Scientist: The target is the quinol monooxygenase YgiN from Hyphomicrobiales, and the binder is an antibody Fv.

Target sequence: MSDQITPITFALIVRIPAEGVADFRAYEDAVLALLPEFNGRLERRLRNSDGTMEVHIVSFASEAAFQSYRNDPRRTAQAWLLERSSAKLELLPMMDV

Starting heavy and light chains: VH: QVQLVQSGAEVKKPGSSVKVSCKASGGTIKKIDISWVRQAPGQGLEWMGWIDPLFSEFNYAQKFQGRVIITADESSNTAYMELNSLKSEDTAVYYCAKGYYDNGADPGGYSSTPLDIWGQGTMVTVSS VL: DIVLTQTPLSLPVSLGDQASISCRSSQSLLLPILKEAYHWYLQKPGQSPKLLIYKASNRASGVPDRFSGSGSGTDFTLKISRVEAEDLGVYFCSQSLNFPSTTFGAGTKLELK

Predicted complex (target, then binder):
Amino acid sequence: MSDQITPITFALIVRIPAEGVADFRAYEDAVLALLPEFNGRLERRLRNSDGTMEVHIVSFASEAAFQSYRNDPRRTAQAWLLERSSAKLELLPMMDV
Amino acid sequence: QVQLVQSGAEVKKPGSSVKVSCKASGGTIKKIDISWVRQAPGQGLEWMGWIDPLFSEFNYAQKFQGRVIITADESSNTAYMELNSLKSEDTAVYYCAKGYYDNGADPGGYSSTPLDIWGQGTMVTVSS
Amino acid sequence: DIVLTQTPLSLPVSLGDQASISCRSSQSLLLPILKEAYHWYLQKPGQSPKLLIYKASNRASGVPDRFSGSGSGTDFTLKISRVEAEDLGVYFCSQSLNFPSTTFGAGTKLELK
Repeated sequence: MSDQITPITFALIVRIPAEGVADFRAYEDAVLALLPEFNGRLERRLRNSDGTMEVHIVSFASEAAFQSYRNDPRRTAQAWLLERSSAKLELLPMMDV
Repeated sequence: QVQLVQSGAEVKKPGSSVKVSCKASGGTIKKIDISWVRQAPGQGLEWMGWIDPLFSEFNYAQKFQGRVIITADESSNTAYMELNSLKSEDTAVYYCAKGYYDNGADPGGYSSTPLDIWGQGTMVTVSS
Repeated sequence: DIVLTQTPLSLPVSLGDQASISCRSSQSLLLPILKEAYHWYLQKPGQSPKLLIYKASNRASGVPDRFSGSGSGTDFTLKISRVEAEDLGVYFCSQSLNFPSTTFGAGTKLELK
């Protein structure tokens, strides 16, 4: 065995204005449901006490799987909810240590 | 749609301060992330810092920590960048620029935002 | 800190030429590539920078389709299929992996031979 294969991993940091929490959650419910079709896994989903911050750890089998999830039209179709929520998302590449 | 108009050129002495304004139109400053970027003559672009008025957050490049203050005033729809303790190497054109936040018109919806609208720039010359 | 290395630093062309500009990121290959963090700007003489390509491959509003961007690993490329006089200026790549911080490449000057 010449190499080991590891999933690629991201941390998603979400900041949400209080008035946008409901819209953000509707967006997330719709798009996170798609993850299994792309061999994606939601490893952790964390939320602060008033729901204005979330942290997700997500993984994919490959960069190609991640890009397919990112570009799926069903995600784009939900983007109006994300826009209306005024949430800000920061996606961070991560590795195991 | 959004436009950013900056204050005029300044000539400053070493050790003084400058405060550059960046007035937004076609949008509300409260909802606009503003970065400040400078360019010394004949040189490239250098990010100085950023403000997010919506979340009352700001961040400064390490090089400018302790010397730069970035603020936003909702009532005048204006962002400001103040640089203190000026040196000759601070001679540059200073730009304000708006972050482009793509909430799903394009794939990804991520906050790694480019700078889509730039002010016209403000020349600050620091000389004795 | 991530360094963006642009090549070439100066690109002399004739009008109508194809042009290609490279931006190499020093980001660790142990981390996933996030193309969405990489962008291109054009600064024409005497003007502010203007967003040209965002998230590696998307043309900004009003940018002609002769401009295209792509990425392979940590190498990002801007191509101009047929250079016009209005395309002359300095091209900067940028990255914003550690949002809100932004880093720019040193620039590539596209100029007439």

What is the site like?

Colleague: It spans strands, helices and loops. With each chain numbered sequentially, heavy D33 and D52 form salt bridges with target K88, heavy E57 with target R15, and light E36 with target R70. Heavy F55 rests against target R15, I16, P17 and K88. All structures and effects on binding here are computed, not measured.

Scientist: With that as the template, what does S to N at heavy position 111 do?

Colleague: Predicted affinity holds about level. In CDR-H3, serine makes a backbone hydrogen bond with target L89. Asparagine instead bonds to the backbone of target L91 and packs against E90 and L91, apparently an even trade. Serine stays.

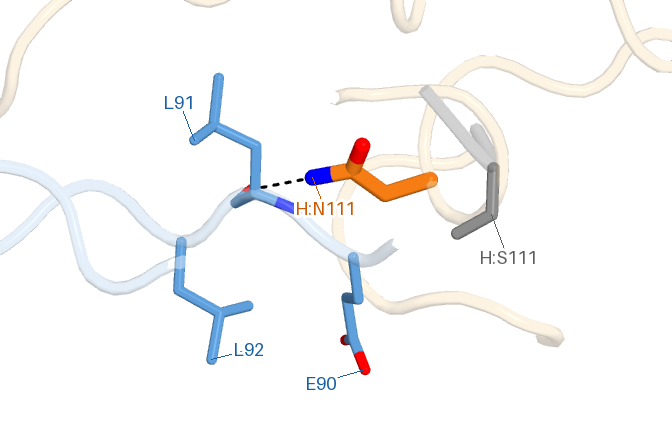
Heavy S to N at 111 near target E90, L91 and L92, with the old side chain gray, the new orange and the target blue. In every panel, a dashed line is a polar contact in that particular model; the text counts only contacts that most of the models share.

Scientist: And P to V at light position 32?

Colleague: The modelled interface is about as good, so the template stands. This CDR-L1 proline lies against target I8, F10 and P93, while valine only grazes L92 and P93, suggesting that the packing is dispensable.

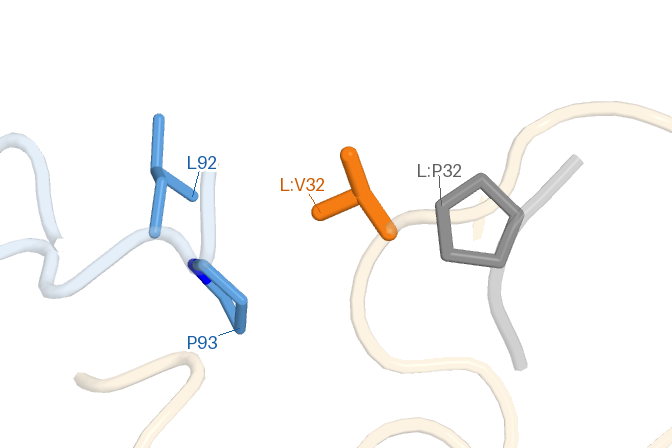
Light P to V at 32, beside target L92 and P93.

Scientist: What about F to E at heavy position 55?

Colleague: Predicted affinity falls sharply. The design cannot be placed reliably, but a charged side chain probably cannot replace the broad packing of this CDR-H2 ring.

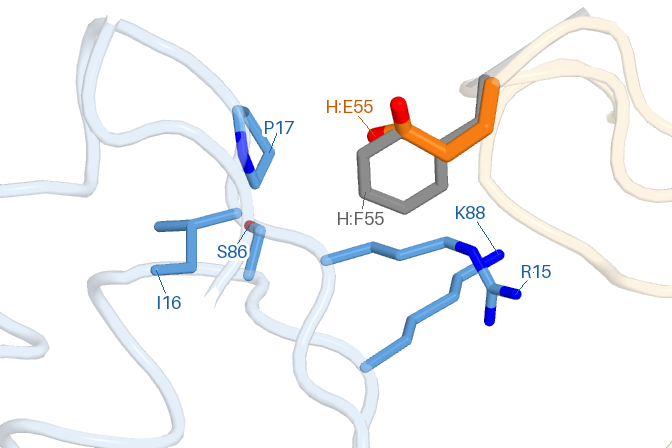
Heavy F to E at 55, with target R15, I16, P17 and K88.

Scientist: Suppose we combine D to Y at heavy 33, I to N at light 33 and K to Q at light 35?

Colleague: That is a poorer predicted binder, with an uncertain pose. The original light residues only skim the target around E63, so losing the CDR-H1 salt bridge to target K88 is a plausible cause, though not an isolated one.

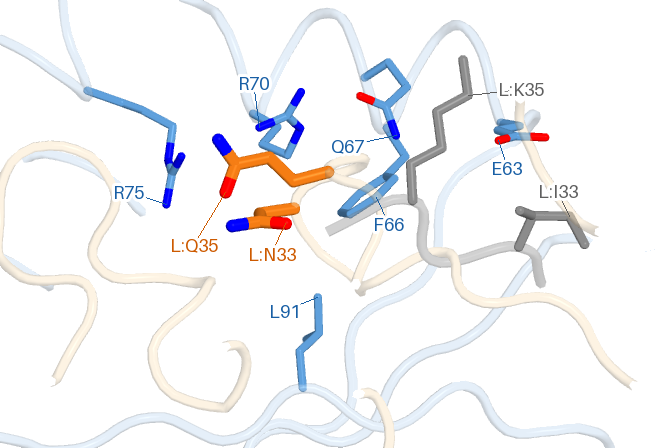
Light I to N at 33 and K to Q at 35, overlaid on the template's pose near target E63, F66 and Q67.

Scientist: How about G to P at heavy 104 with S to N at light 96?

Colleague: The modelled interface deteriorates. Glycine brushes target T76, whereas proline packs against A79 and L82, and its loop gains hydrogen bonds to target R70. Light 96, in CDR-L3, has no stable contact either way. These contacts don't explain the decline.

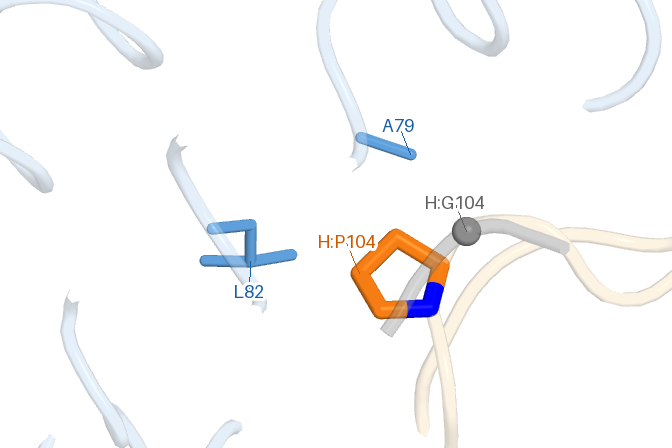
Heavy G to P at 104, with target A79 and L82.

Scientist: And in the heavy chain, D to S at 33, G to S at 104 and P to V at 107?

Colleague: The design is predicted to bind more weakly. Heavy 104 and 107 lose faint contacts with target T76, and heavy S33 gives up the salt bridge to target K88. That bridge may outweigh the contacts gained elsewhere, but the mutations aren't separated.

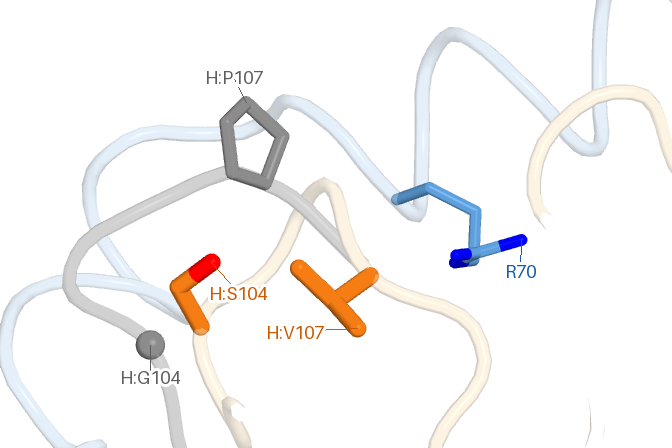
Heavy P to V at 107 and G to S at 104, with target R70.

Scientist: What of L to V at heavy 54 with F to D at light 99?

Colleague: It is far less likely to bind, by the model, and no dependable pose emerges. The leucine covers target P17, and the CDR-L3 phenylalanine meets target E90. Valine may fall short, and aspartate may repel that glutamate.

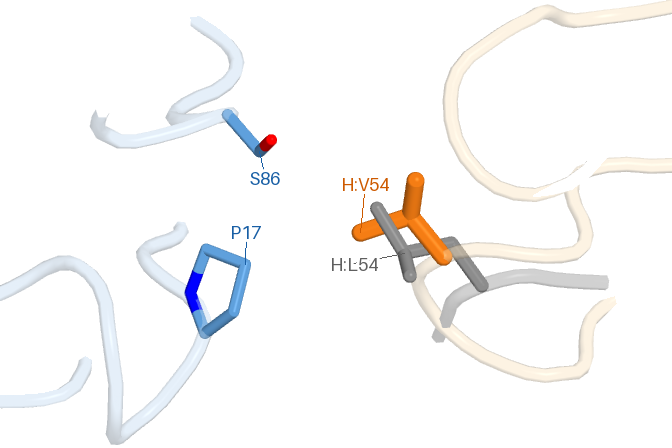
Heavy L to V at 54, near target P17 and S86.

Scientist: Then D to K at heavy 52 with L to I at heavy 54?

Colleague: Predicted affinity falls steeply. The new contacts are uncertain, but lysine puts a positive charge where target K88 had an acidic partner. Isoleucine's branching could also disturb packing against target P17.

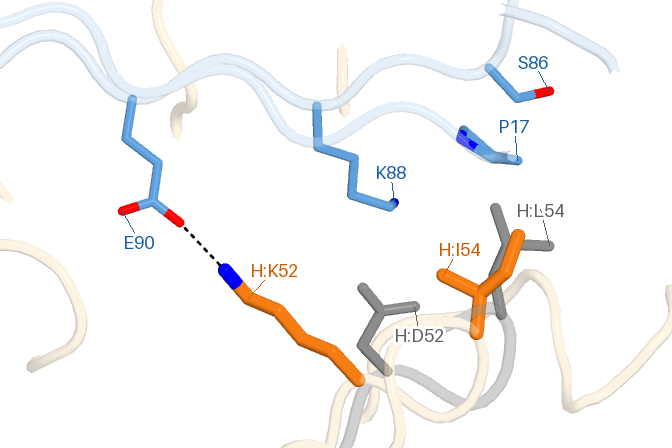
Heavy D to K at 52 and L to I at 54, with target P17, K88 and E90.

Scientist: What happens with I to L at heavy 32 and G to L at heavy 99?

Colleague: The modelled interface improves, and this becomes the template. Neither position, in CDR-H1 and CDR-H3 respectively, holds a target contact before or after. The pose shifts, bringing light I33 against target F10 and F66, although light K55 nears the similarly charged target R70. The benefit is probably indirect, through loop shape.

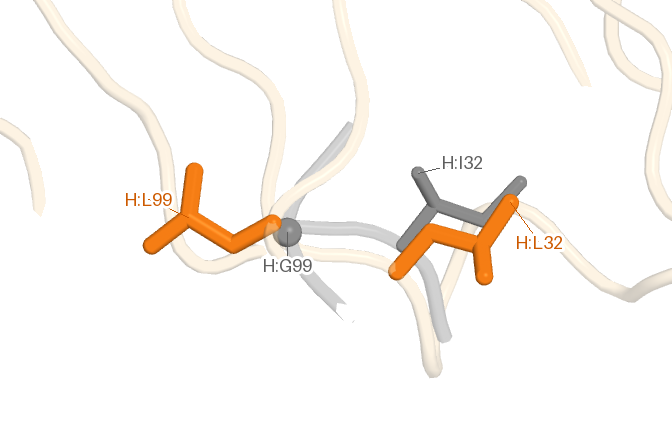
Heavy I to L at 32 and G to L at 99, with no target residue near enough to draw.

Scientist: On that template, what about G to P at heavy 104, S to F at heavy 112 and P to S at light 32?

Colleague: It is predicted to bind more tightly, and all three carry forward. Light 32 trades packing against target I8 and P93 for hydrogen bonds to target E63, which the light I33 backbone also reaches. Heavy P104 settles against target A79, which glycine only skimmed, while heavy 112 still lacks a lasting contact. The polar network may help, but no mutation can take sole credit.

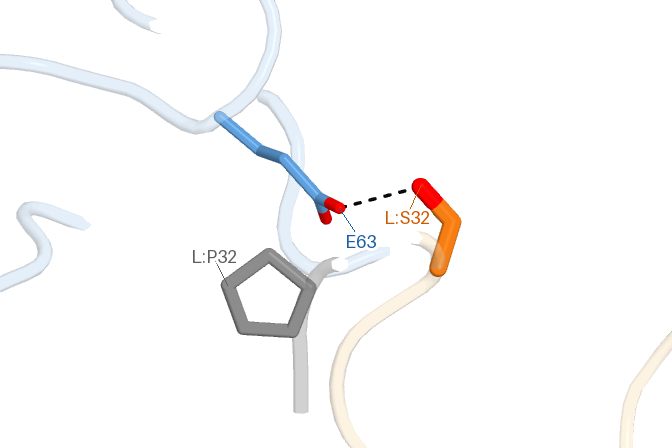
Light P to S at 32, beside target E63.

Scientist: And P to K at heavy 104?

Colleague: Predicted affinity hardly moves, so proline stays. Both residues lie against target A79, and other loop contacts are exchanged, suggesting that proline's rigidity isn't essential.

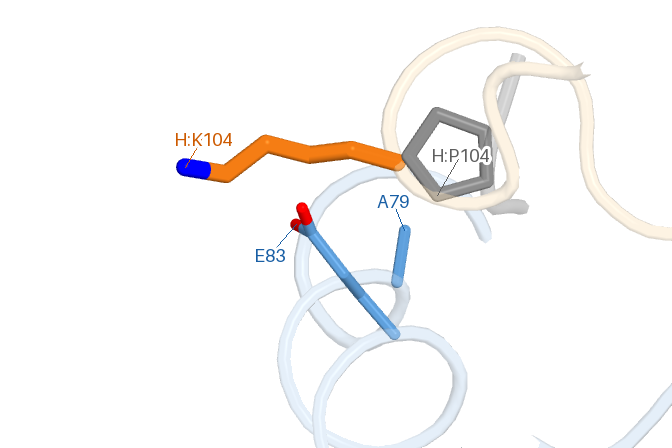
Heavy P to K at 104, with target A79 and E83.

Scientist: What does F to W at heavy 55 do?

Colleague: It gives a much poorer predicted binder. Tryptophan keeps target R15, I16 and P17 but loses K88, and heavy P104 leaves target A79. Since glutamate also fares badly, this spot seems to need phenylalanine's particular size and shape.

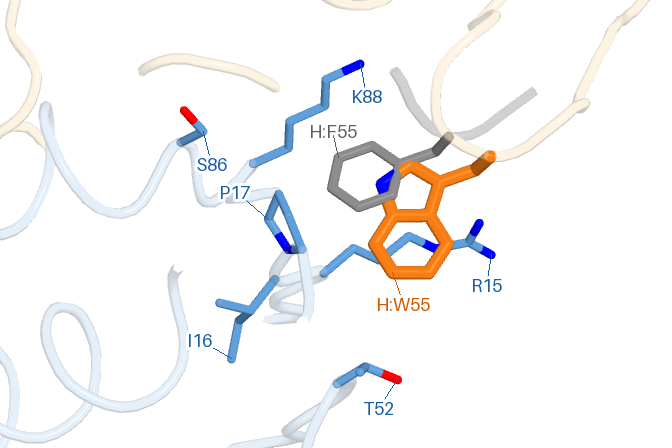
Heavy F to W at 55, among target R15, I16, P17 and K88.

Scientist: How about D to Q at heavy 106, G to L at heavy 108 and E to K at light 36?

Colleague: The modelled interface deteriorates greatly. Both acids form salt bridges with target R70 in the template, and both bridges vanish. Heavy L108 now leans on that arginine, but packing probably cannot replace charge pairing.

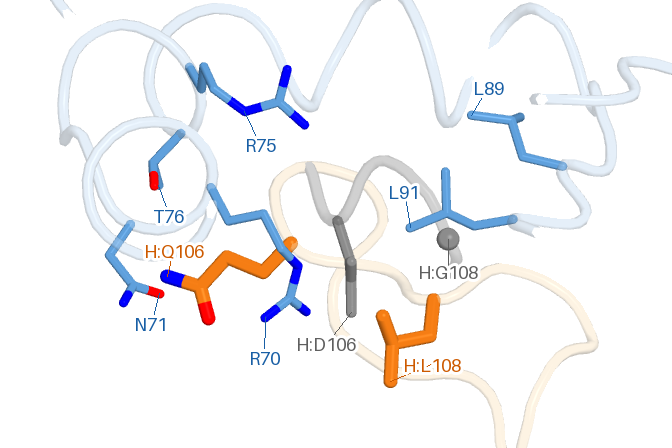
Heavy D to Q at 106 and G to L at 108, around target R70, N71 and L91.

Scientist: And F to S at heavy 55, Y to K at heavy 110 and L to P at light 30?

Colleague: That design is predicted to bind far more weakly. Serine keeps only a glancing contact with target R15. Heavy K110 retains the backbone bond to target L89 but loses packing against K88, while light P30 gains a backbone bond to target S2. The other heavy 55 mutations make its missing ring the likeliest cause.

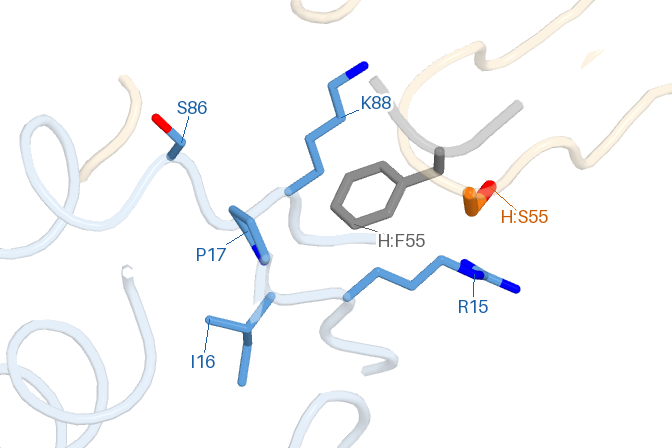
Heavy F to S at 55, with target R15, I16, P17 and K88.

Scientist: What about Y to R at heavy 110?

Colleague: Predicted affinity rises, and arginine is kept. Like tyrosine, it packs against target K88 and bonds to the L89 backbone, but it adds a salt bridge to target E90, which light F99 also contacts again. That pairing apparently outweighs the nearby positive charge of K88.

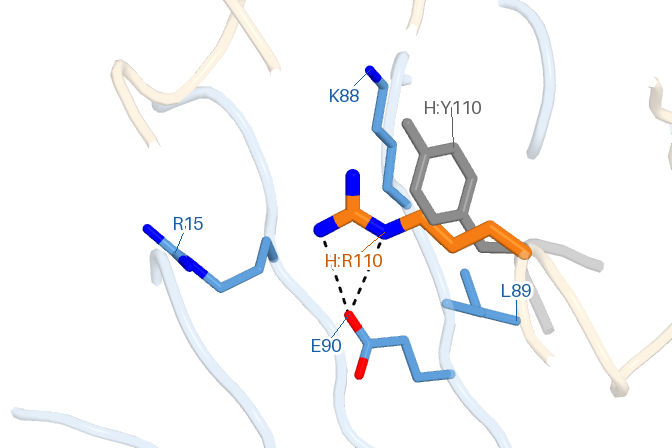
Heavy Y to R at 110, with target K88, L89 and E90.

Scientist: Which design is best overall?

Colleague: That one, a far better predicted binder than the start, with a confidently modelled interface. It carries heavy L32, L99, P104, R110 and F112, plus light S32.

Its sequence: VH: QVQLVQSGAEVKKPGSSVKVSCKASGGTIKKLDISWVRQAPGQGLEWMGWIDPLFSEFNYAQKFQGRVIITADESSNTAYMELNSLKSEDTAVYYCAKLYYDNPADPGGRSFTPLDIWGQGTMVTVSS VL: DIVLTQTPLSLPVSLGDQASISCRSSQSLLLSILKEAYHWYLQKPGQSPKLLIYKASNRASGVPDRFSGSGSGTDFTLKISRVEAEDLGVYFCSQSLNFPSTTFGAGTKLELK

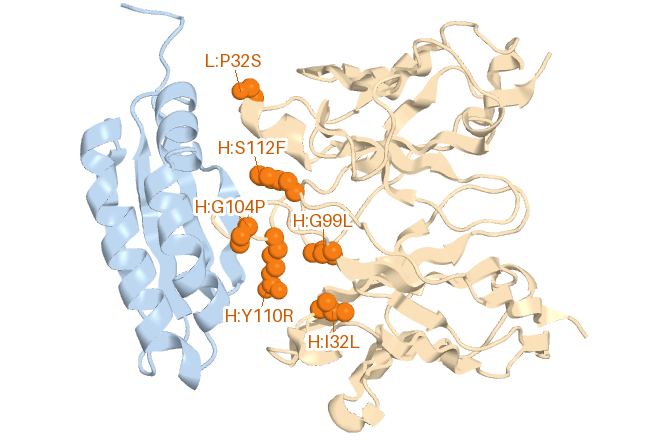
The final complex, with the target pale blue, the binder pale orange and side chains changed from the start as orange spheres.

Scientist: So what does this target want from a binder?

Colleague: The predictions favor phenylalanine at heavy 55, against the patch around target P17, and arginine at heavy 110, reaching target E90. Single mutations support both. Combined mutations point, less directly, to acids at heavy 33 and 52 for target K88, acids at heavy 106 and light 36 for target R70, a small hydrogen-bonding residue at light 32 for target E63, and leucines at heavy 32 and 99 behind the interface. Heavy 104 and 111 tolerate some variation. The changes to avoid, by the model, are shrinking, enlarging or charging heavy F55, and removing or reversing the negative charges that face target K88 and R70.